The target is a DUF5615 family PIN-like protein from an Ignavibacteria bacterium, possibly one domain of a longer chain.

Target sequence: MSLLFDNNLSVKLVQLLSDCFPGSVHVIDIGMQNSNDLDIWKYAKDKDLTIVSKDKDFYHLSSALGSPPKLIWMIVGNCKIMDTVDIIRTNQEEIIDFILGGKDMLVLERSQI

Its site includes a helical face running from Lys56 to Leu65, a second helical stretch with Glu94 and Phe98, a loop bearing Lys103, and strands holding Trp73 and Met105 through Glu109.

The binder is a nanobody, numbered sequentially rather than by an antibody scheme. Each variant is made from the best design so far and compared with it. All structures and outcomes here are computed, and no binding has been measured.

Starting nanobody: QVQLQESGGGLVQAGGSLRLSCAASGRTSGILFMGWYRQAPGKERELVATIDGDGGPFYADSVRGRFTIARDNAKNTVYLQMNSLNPEDTAVYYCNAVRRSDTGNQVENYWGQGTQVTVSS

The predicted pose of the binder on its target:
Amino acid sequence: MSLLFDNNLSVKLVQLLSDCFPGSVHVIDIGMQNSNDLDIWKYAKDKDLTIVSKDKDFYHLSSALGSPPKLIWMIVGNCKIMDTVDIIRTNQEEIIDFILGGKDMLVLERSQI
Amino acid sequence: QVQLQESGGGLVQAGGSLRLSCAASGRTSGILFMGWYRQAPGKERELVATIDGDGGPFYADSVRGRFTIARDNAKNTVYLQMNSLNPEDTAVYYCNAVRRSDTGNQVENYWGQGTQVTVSS
Repeated sequence: MSLLFDNNLSVKLVQLLSDCFPGSVHVIDIGMQNSNDLDIWKYAKDKDLTIVSKDKDFYHLSSALGSPPKLIWMIVGNCKIMDTVDIIRTNQEEIIDFILGGKDMLVLERSQI
Repeated sequence: QVQLQESGGGLVQAGGSLRLSCAASGRTSGILFMGWYRQAPGKERELVATIDGDGGPFYADSVRGRFTIARDNAKNTVYLQMNSLNPEDTAVYYCNAVRRSDTGNQVENYWGQGTQVTVSS
């Protein structure tokens, strides 16, 4: 299961999540940090990557075009990198089921206290 | 399930206006967004406009300034006012709702049947 992290997420997520999502990349790692969202979308489709982003534009692309690629849309606001790691790790089994399943989009939110 | 019923399509001359309506029924709690997409023959479906539960609109660049999306929460209905139409706006317009599942974090897209908008030169 390989993820593609968008610019609005830290490049450090690749290493911090390498135990559960090996082979994941950030748009910086593939030289697409300045690419428009449609080009990133097509890259993820070609490489069988699941996009992880906070960006509403990817939600709109997912709705219009459907999977592939699949989209994990994080509605988490401004949170620390380790909070993002914890959200992804806590939801690891659901993320895997989602990637293997038939749905186009998964929404991850931060739990309210 | 969510059911979406569209209305308001038709034939109009360039420069004209149309108003599309979409009423949502069924399990409407959990809807994150409603909106309009369009598909011309031989093209992929593309975003036109969306609106969230707080009334925040979003528009594709191609329609910004010409189209207005609005929501009537009491009627679970969204409207698309389309002004200054040109032949490139000719497409089937689909109402969409994005709803979070009752369990888990996966979401589903619901689509209306589509309504044809034809703009003649």

## Variant 1

What does Phe33→Met do in the binder's CDR1?

Prediction: A gain, and Met33 is kept. Phenylalanine lies against the target's Lys56, Tyr59 and Trp73, while methionine touches only the two aromatics. Binder Asp52 now forms a salt bridge with Lys56, and binder Thr50 packs against target His60. The flexible side chain may let its neighbours settle closer.

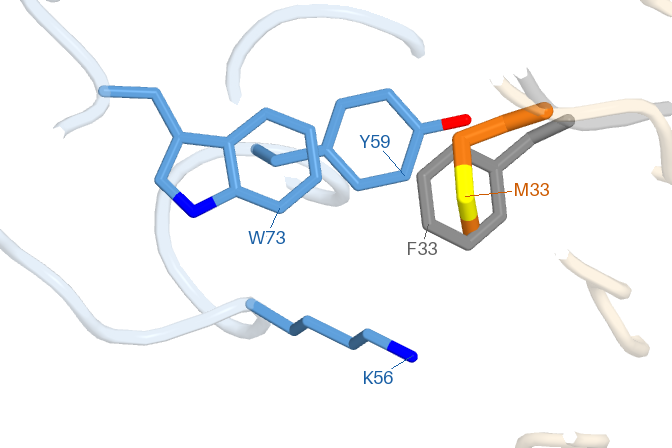
Phe33→Met beside target Lys56, Tyr59 and Trp73, with the old side chain gray, the new one orange and target residues blue. Only one of the repeated predictions is pictured each time, with dashes for its possible hydrogen bonds; the text follows the consensus of the predictions, so the two can differ.

## Variant 2

How does Val107→Ala in CDR3 affect binding?

Prediction: The effect is strongly positive, so Ala107 carries forward. The backbone hydrogen bond to target Met105 survives, although valine's packing against target Met105 and Val107 goes. Binder Thr50 also reaches target Tyr59. A smaller side chain may let the loop sit more comfortably along the target strand.

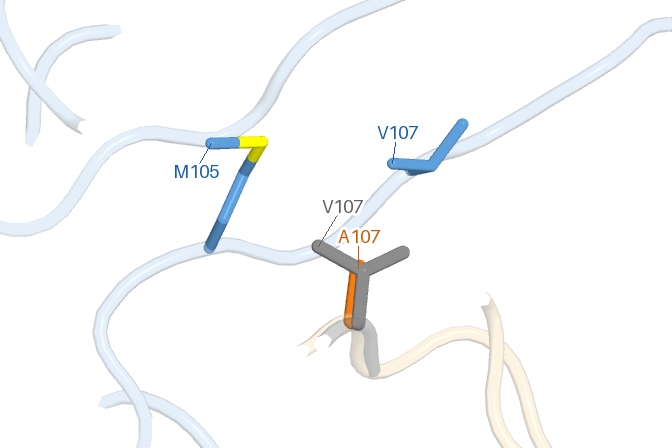
Val107→Ala near target Met105 and Val107.

## Variant 3

What follows from Arg100→Phe in CDR3?

Prediction: This is expected to be a weaker binder. Arginine's salt bridge with target Glu109 gives way to packing on target Val107. Binder Leu32 gains contact with target Trp73 and Ile75, but binder Asn105 loses its packing on target Leu106. The rigid ring may disturb the loop's fit.

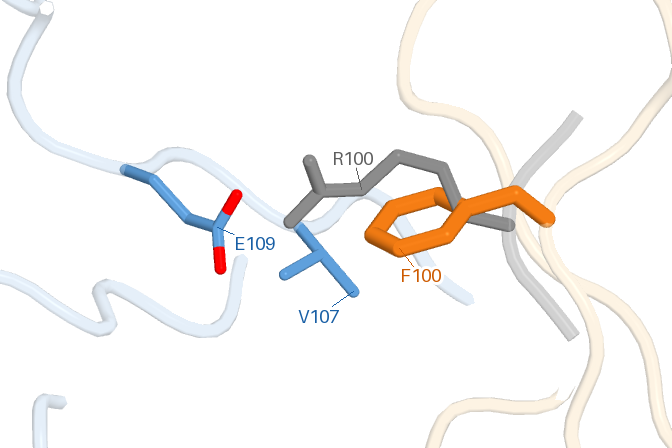
Arg100→Phe near target Val107 and Glu109.

## Variant 4

Does Leu32→Ile in CDR1 make a difference?

Prediction: Essentially none, and Leu32 stays. Both side chains rest against target Val107, which appears to accept either branching pattern.

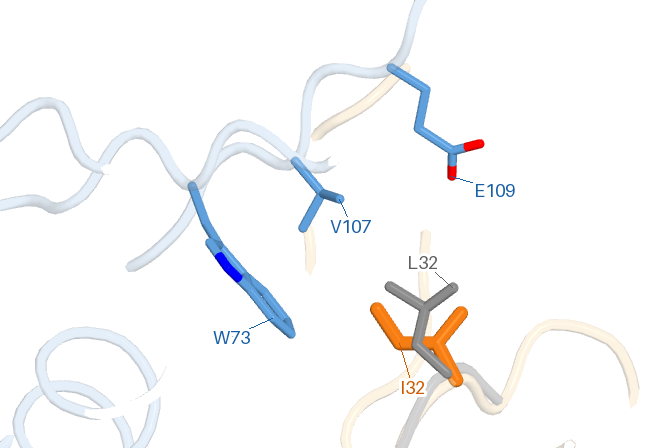
Leu32→Ile with target Trp73, Val107 and Glu109.

## Variant 5

How does Val98→Ala in CDR3 fare?

Prediction: The result is a loss. Alanine still touches target Tyr59, but binder Thr50 no longer does, while binder Met33 picks up target Lys56. Valine's two extra methyl groups probably help fill the space around the tyrosine ring.

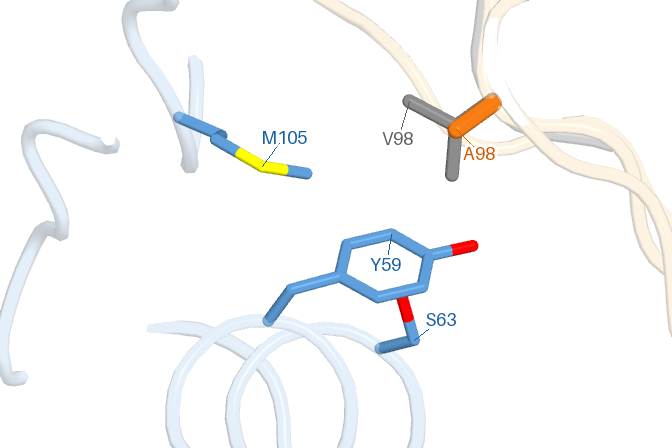
Val98→Ala with target Tyr59, Ser63 and Met105.

## Variant 6

What happens with Glu108→Asp in CDR3?

Prediction: Binding is expected to be about the same, and Glu108 remains. Either acid packs against target Lys103 and forms a salt bridge with it. The flexible lysine can presumably reach the shorter partner.

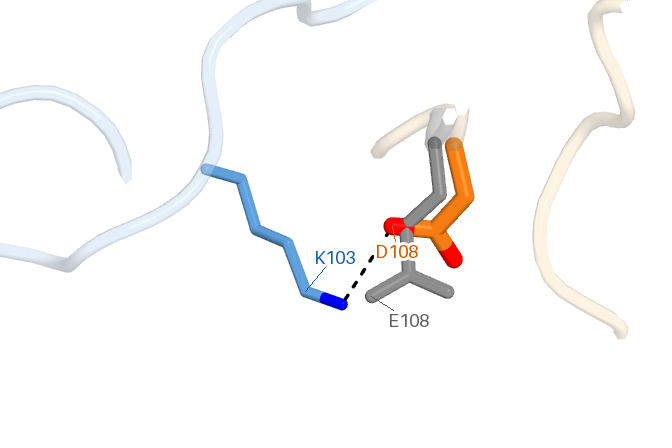
Glu108→Asp beside target Lys103.

## Variant 7

What is the joint effect of Arg100→Lys, Gly104→Thr and Gln106→Tyr in CDR3?

Prediction: This is expected to be a stronger binder, and all three mutations are kept. Tyr106 retains glutamine's contacts with target Phe98, Lys103 and Leu106, adds Glu94, and hydrogen bonds to the backbone of Phe98. Lys100 preserves the salt bridge to target Glu109 with less packing, and Thr104, like glycine, only grazes target Glu94.

Binder Ala107 now packs on target Met105, while binder Glu108 holds target Lys103 by its salt bridge alone. Tyrosine's ring and hydroxyl suit this partly nonpolar patch, but no single mutation can be credited.

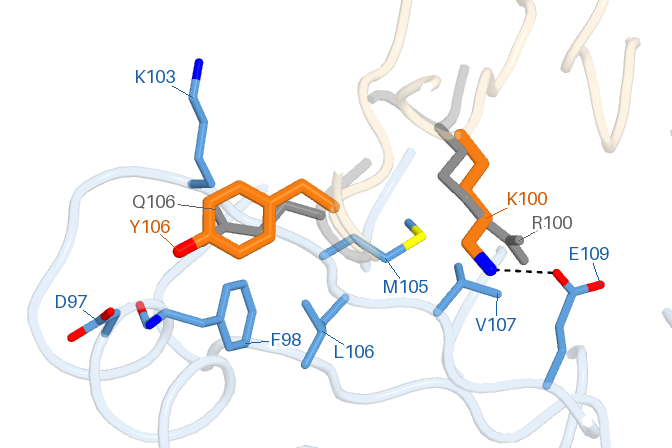
Gln106→Tyr and Arg100→Lys with target residues including Phe98, Lys103, Leu106 and Glu109.

## Variant 8

What comes of combining Lys100→Ala, Thr104→Phe and Ala107→Pro?

Prediction: A large loss, with no reliable bound structure. Ala100 cannot form lysine's salt bridge to target Glu109, and Phe104 adds bulk where threonine hardly meets the target. Proline lacks the amide hydrogen used in strand pairing, so it could disrupt the backbone bond to target Met105. Their separate effects are unknown.

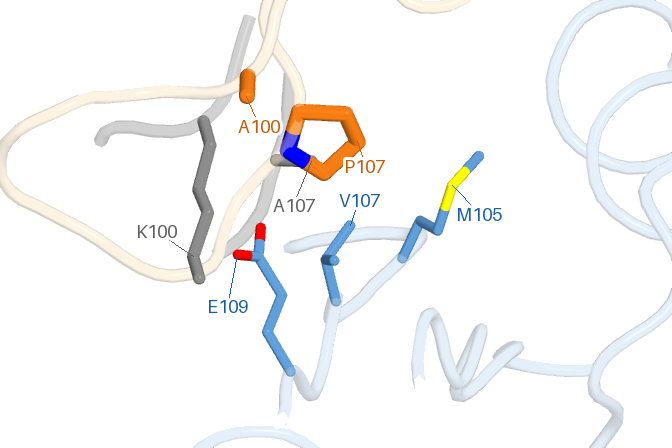
Ala107→Pro and Lys100→Ala near target Met105, Val107 and Glu109.

## Variant 9

How do Tyr106→Arg, Ala107→Val and Asn109→Asp act together?

Prediction: The effect is strongly negative, and the binder cannot be placed with confidence. Arginine puts a positive charge where tyrosine touches target Lys103, and aspartate charges a side chain that hydrogen bonds to target Ser63. Valine reverses an earlier gain and probably contributes, though the starting design accommodates it.

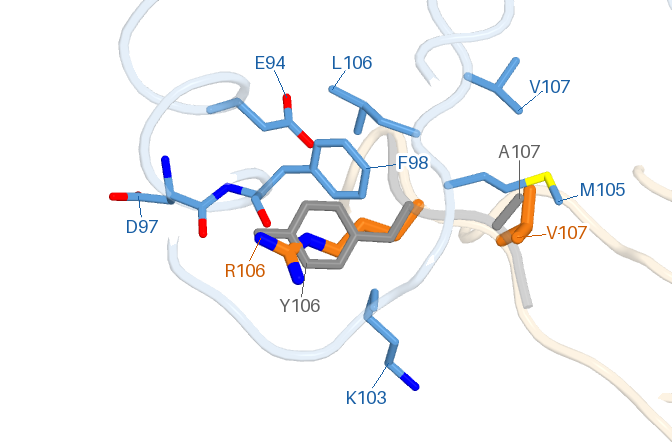
Tyr106→Arg and Ala107→Val with target residues including Phe98, Lys103 and Met105.

## Variant 10

What does Met33→Glu do in CDR1?

Prediction: Little changes overall, so Met33 stays. Glutamate keeps the packing on target Tyr59 and Trp73, and adds a salt bridge to Lys56 and a hydrogen bond to Tyr59. The cost of drawing a charge out of water may cancel these new bonds.

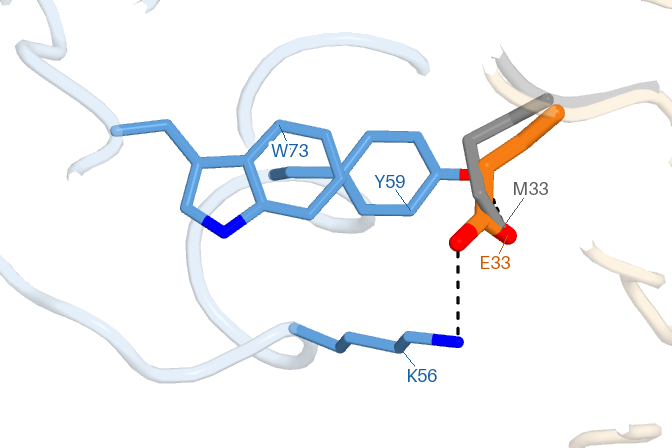
Met33→Glu with target Lys56, Tyr59 and Trp73.

## Variant 11

How does the binder respond to Leu32→Ser, Lys100→Tyr and Asn109→Gly?

Prediction: It is expected to bind much more weakly, and no dependable complex emerges. The replaced side chains provide packing on target Val107, a salt bridge to target Glu109 and a hydrogen bond to target Ser63, respectively. Disturbing all three at once may be too much.

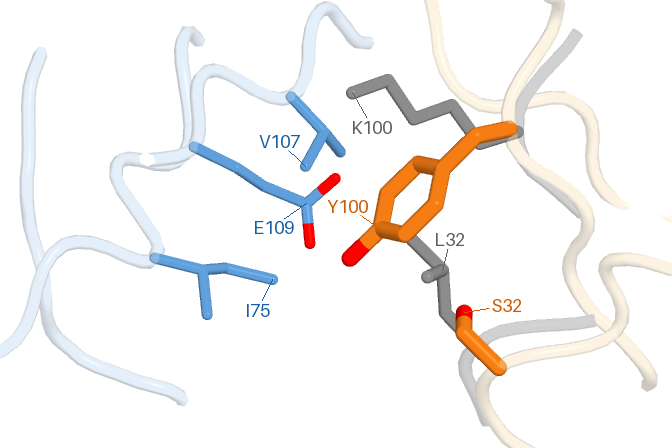
Lys100→Tyr and Leu32→Ser, laid onto the earlier design's pose, near target Ile75, Val107 and Glu109.

## Variant 12

What results from Thr50→Arg in CDR2 with Asn105→Phe and Tyr106→Leu in CDR3?

Prediction: The loss is large. Arg50 trades threonine's hydrogen bond and packing with target His60 for contact with Tyr59. Phe105 keeps the backbone pairing with target Val107 but loses asparagine's hydrogen bonds to Asn91 and Glu94. Leu106 lacks tyrosine's contact with target Glu94 and its bond to the Phe98 backbone.

Binder Glu44 and Phe58 also leave target Leu65 and His60. The pattern suggests that nonpolar packing cannot replace these polar bonds, though the blame cannot be divided.

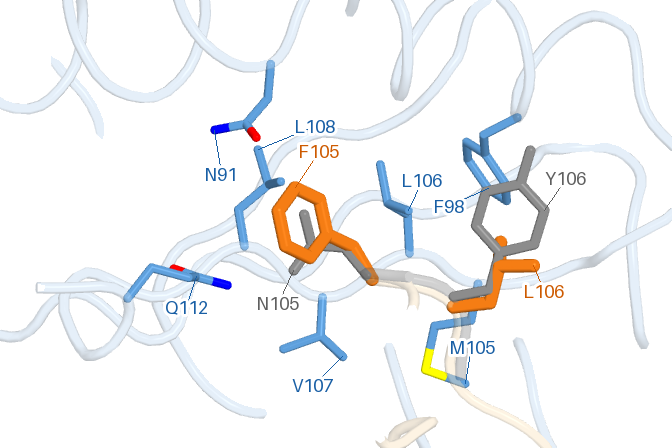
Asn105→Phe and Tyr106→Leu with target residues including Asn91, Phe98, Leu106 and Val107.

## Variant 13

What is the effect of Ala107→Gln alone?

Prediction: It is sharply negative, leaving the binding geometry uncertain. Alanine sits against target Met105 and bonds to its backbone. A long polar side chain probably has too little room there, consistent with alanine's advantage over valine.

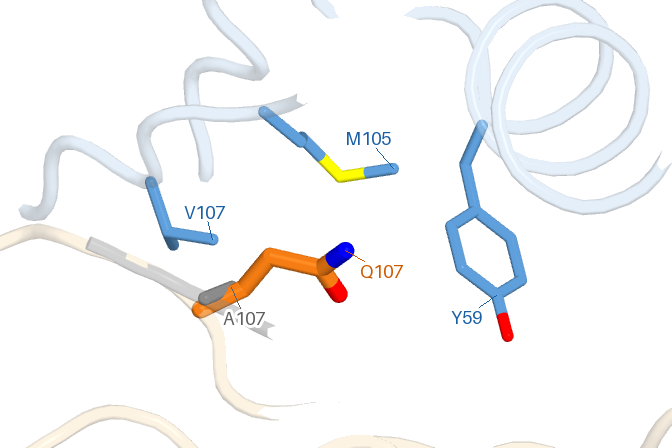
Ala107→Gln near target Tyr59, Met105 and Val107.

## Variant 14

What happens when Met33→Tyr accompanies Tyr106→Gly and Glu108→Gly?

Prediction: A much weaker binder is expected, without a trustworthy docked structure. The glycines remove the ring beside target Phe98 and the acid paired with target Lys103, and may loosen CDR3. Tyr33 also returns an aromatic ring to a position where methionine outperforms phenylalanine. Any of these could contribute.

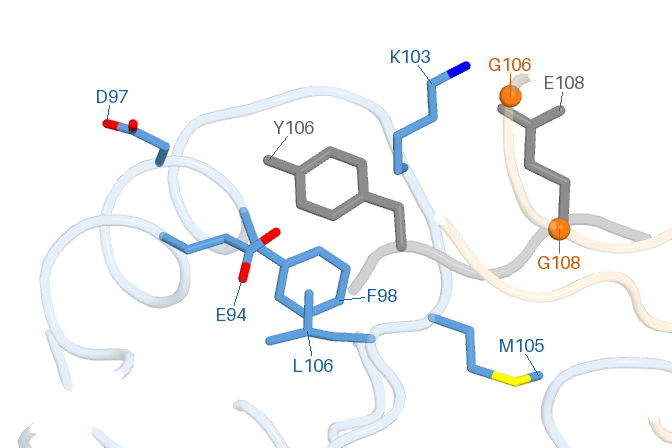
Tyr106→Gly and Glu108→Gly, laid onto the earlier design's pose, near target residues including Phe98, Lys103 and Leu106.

## Variant 15

How do Met33→Glu, Phe58→Ser and Glu108→Asp fare together?

Prediction: The net effect is neutral, and none is adopted. Glu33 again bonds to target Lys56 and Tyr59, and Asp108 keeps the salt bridge to target Lys103. Ser58 only brushes target His60, against which phenylalanine packs. Since the other two mutations are neutral individually, this CDR2 ring seems dispensable here.

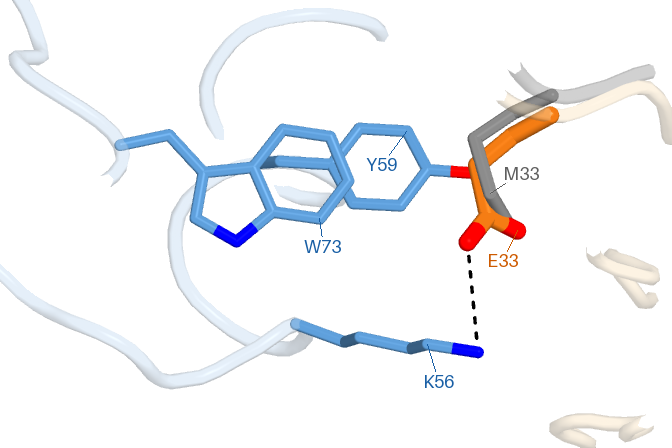
Met33→Glu beside target Lys56, Tyr59 and Trp73.

## Variant 16

What follows from Met33→Phe, Asn105→His and Tyr106→Gln?

Prediction: The combination brings a large loss. Phe33 touches target Lys56 again but undoes an earlier gain. His105 keeps the bonds to target Glu94 and Val107 yet loses the one to Asn91, while Gln106 gives up target Glu94 and the bond to the Phe98 backbone. Binder Lys100's salt bridge and Thr50's packing on target His60 also disappear. Several small setbacks may be adding up.

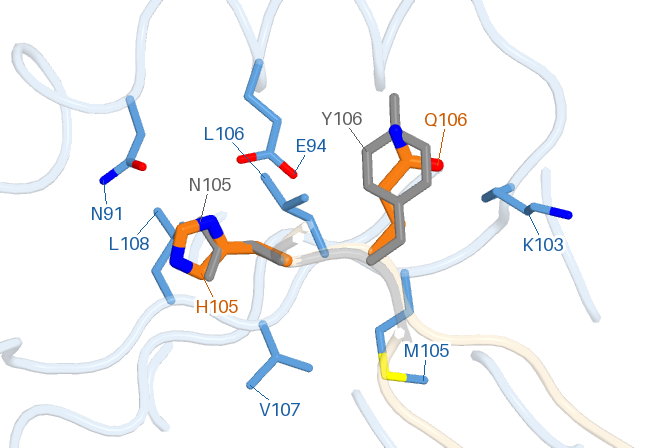
Asn105→His and Tyr106→Gln with target residues including Asn91, Glu94, Lys103 and Leu106.

## Variant 17

How does Lys100→Val affect binding?

Prediction: There is no appreciable change, and Lys100 stays. Valine exchanges the salt bridge with target Glu109 for packing on target Val107, and binder Leu32 gains target Trp73 and Ile75. The salt bridge therefore appears replaceable. Phenylalanine makes a similar exchange in variant 3 yet fares worse, a difference the contacts do not fully explain.

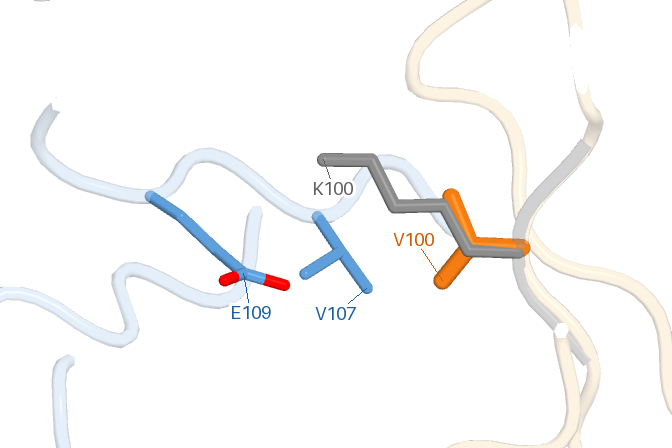
Lys100→Val near target Val107 and Glu109.

## Variant 18

What do Val98→Tyr, Tyr106→Leu and Ala107→Phe do together?

Prediction: Their effect is strongly negative, with no convincing bound arrangement. Large rings replace compact side chains beside target Tyr59 and Met105, and leucine cannot make tyrosine's hydrogen bond to target Phe98. Crowding is plausible, but no mutation is isolated.

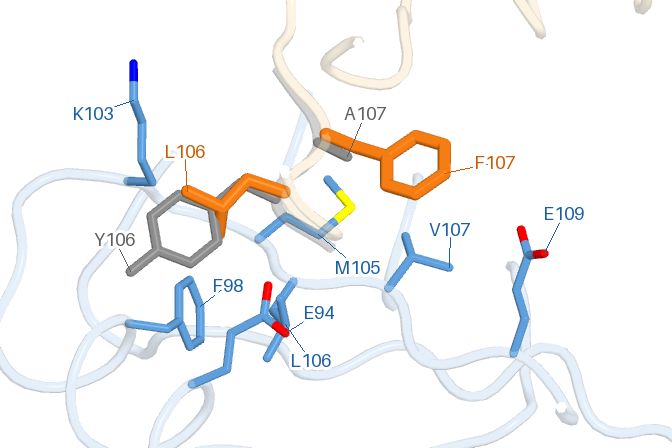
Tyr106→Leu and Ala107→Phe with target residues including Phe98, Lys103, Met105 and Val107.

## What the predictions favor

The best design overall is variant 7, carrying Phe33→Met, Arg100→Lys, Gly104→Thr, Gln106→Tyr and Val107→Ala. Its interface is modelled with confidence, and it is expected to be a much stronger binder than the starting nanobody.

Final sequence: QVQLQESGGGLVQAGGSLRLSCAASGRTSGILMMGWYRQAPGKERELVATIDGDGGPFYADSVRGRFTIARDNAKNTVYLQMNSLNPEDTAVYYCNAVRKSDTTNYAENYWGQGTQVTVSS

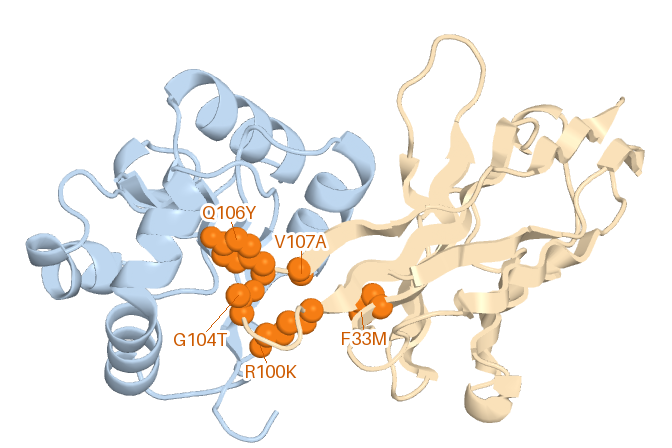
The final complex, with the target pale blue, the binder pale orange and side chains that differ from the start as orange spheres.

The predictions favor a CDR3 whose backbone pairs with target Met105 and Val107, through binder positions 107 and 105. The clearest preference is for a small side chain, alanine, at binder 107. Nearby, the best design uses Asn105 to bond with target Asn91 and Glu94, Tyr106 to cover target Phe98 and Leu106, and Asn109 to bond with target Ser63, although these three are tested only in combinations.

Around target Tyr59 and Trp73, the predictions favor valine over alanine at binder 98 and a flexible methionine or glutamate at 33. Binder Thr50 holds target His60, with framework residues covering the rest of that helix. Other binder positions allow some choice: leucine or isoleucine at 32, lysine or valine at 100, and either acid at 108.

The changes to avoid are larger side chains at binder 107, phenylalanine at 33 or 100, and combinations that strip hydrogen bonds from 105 and 106.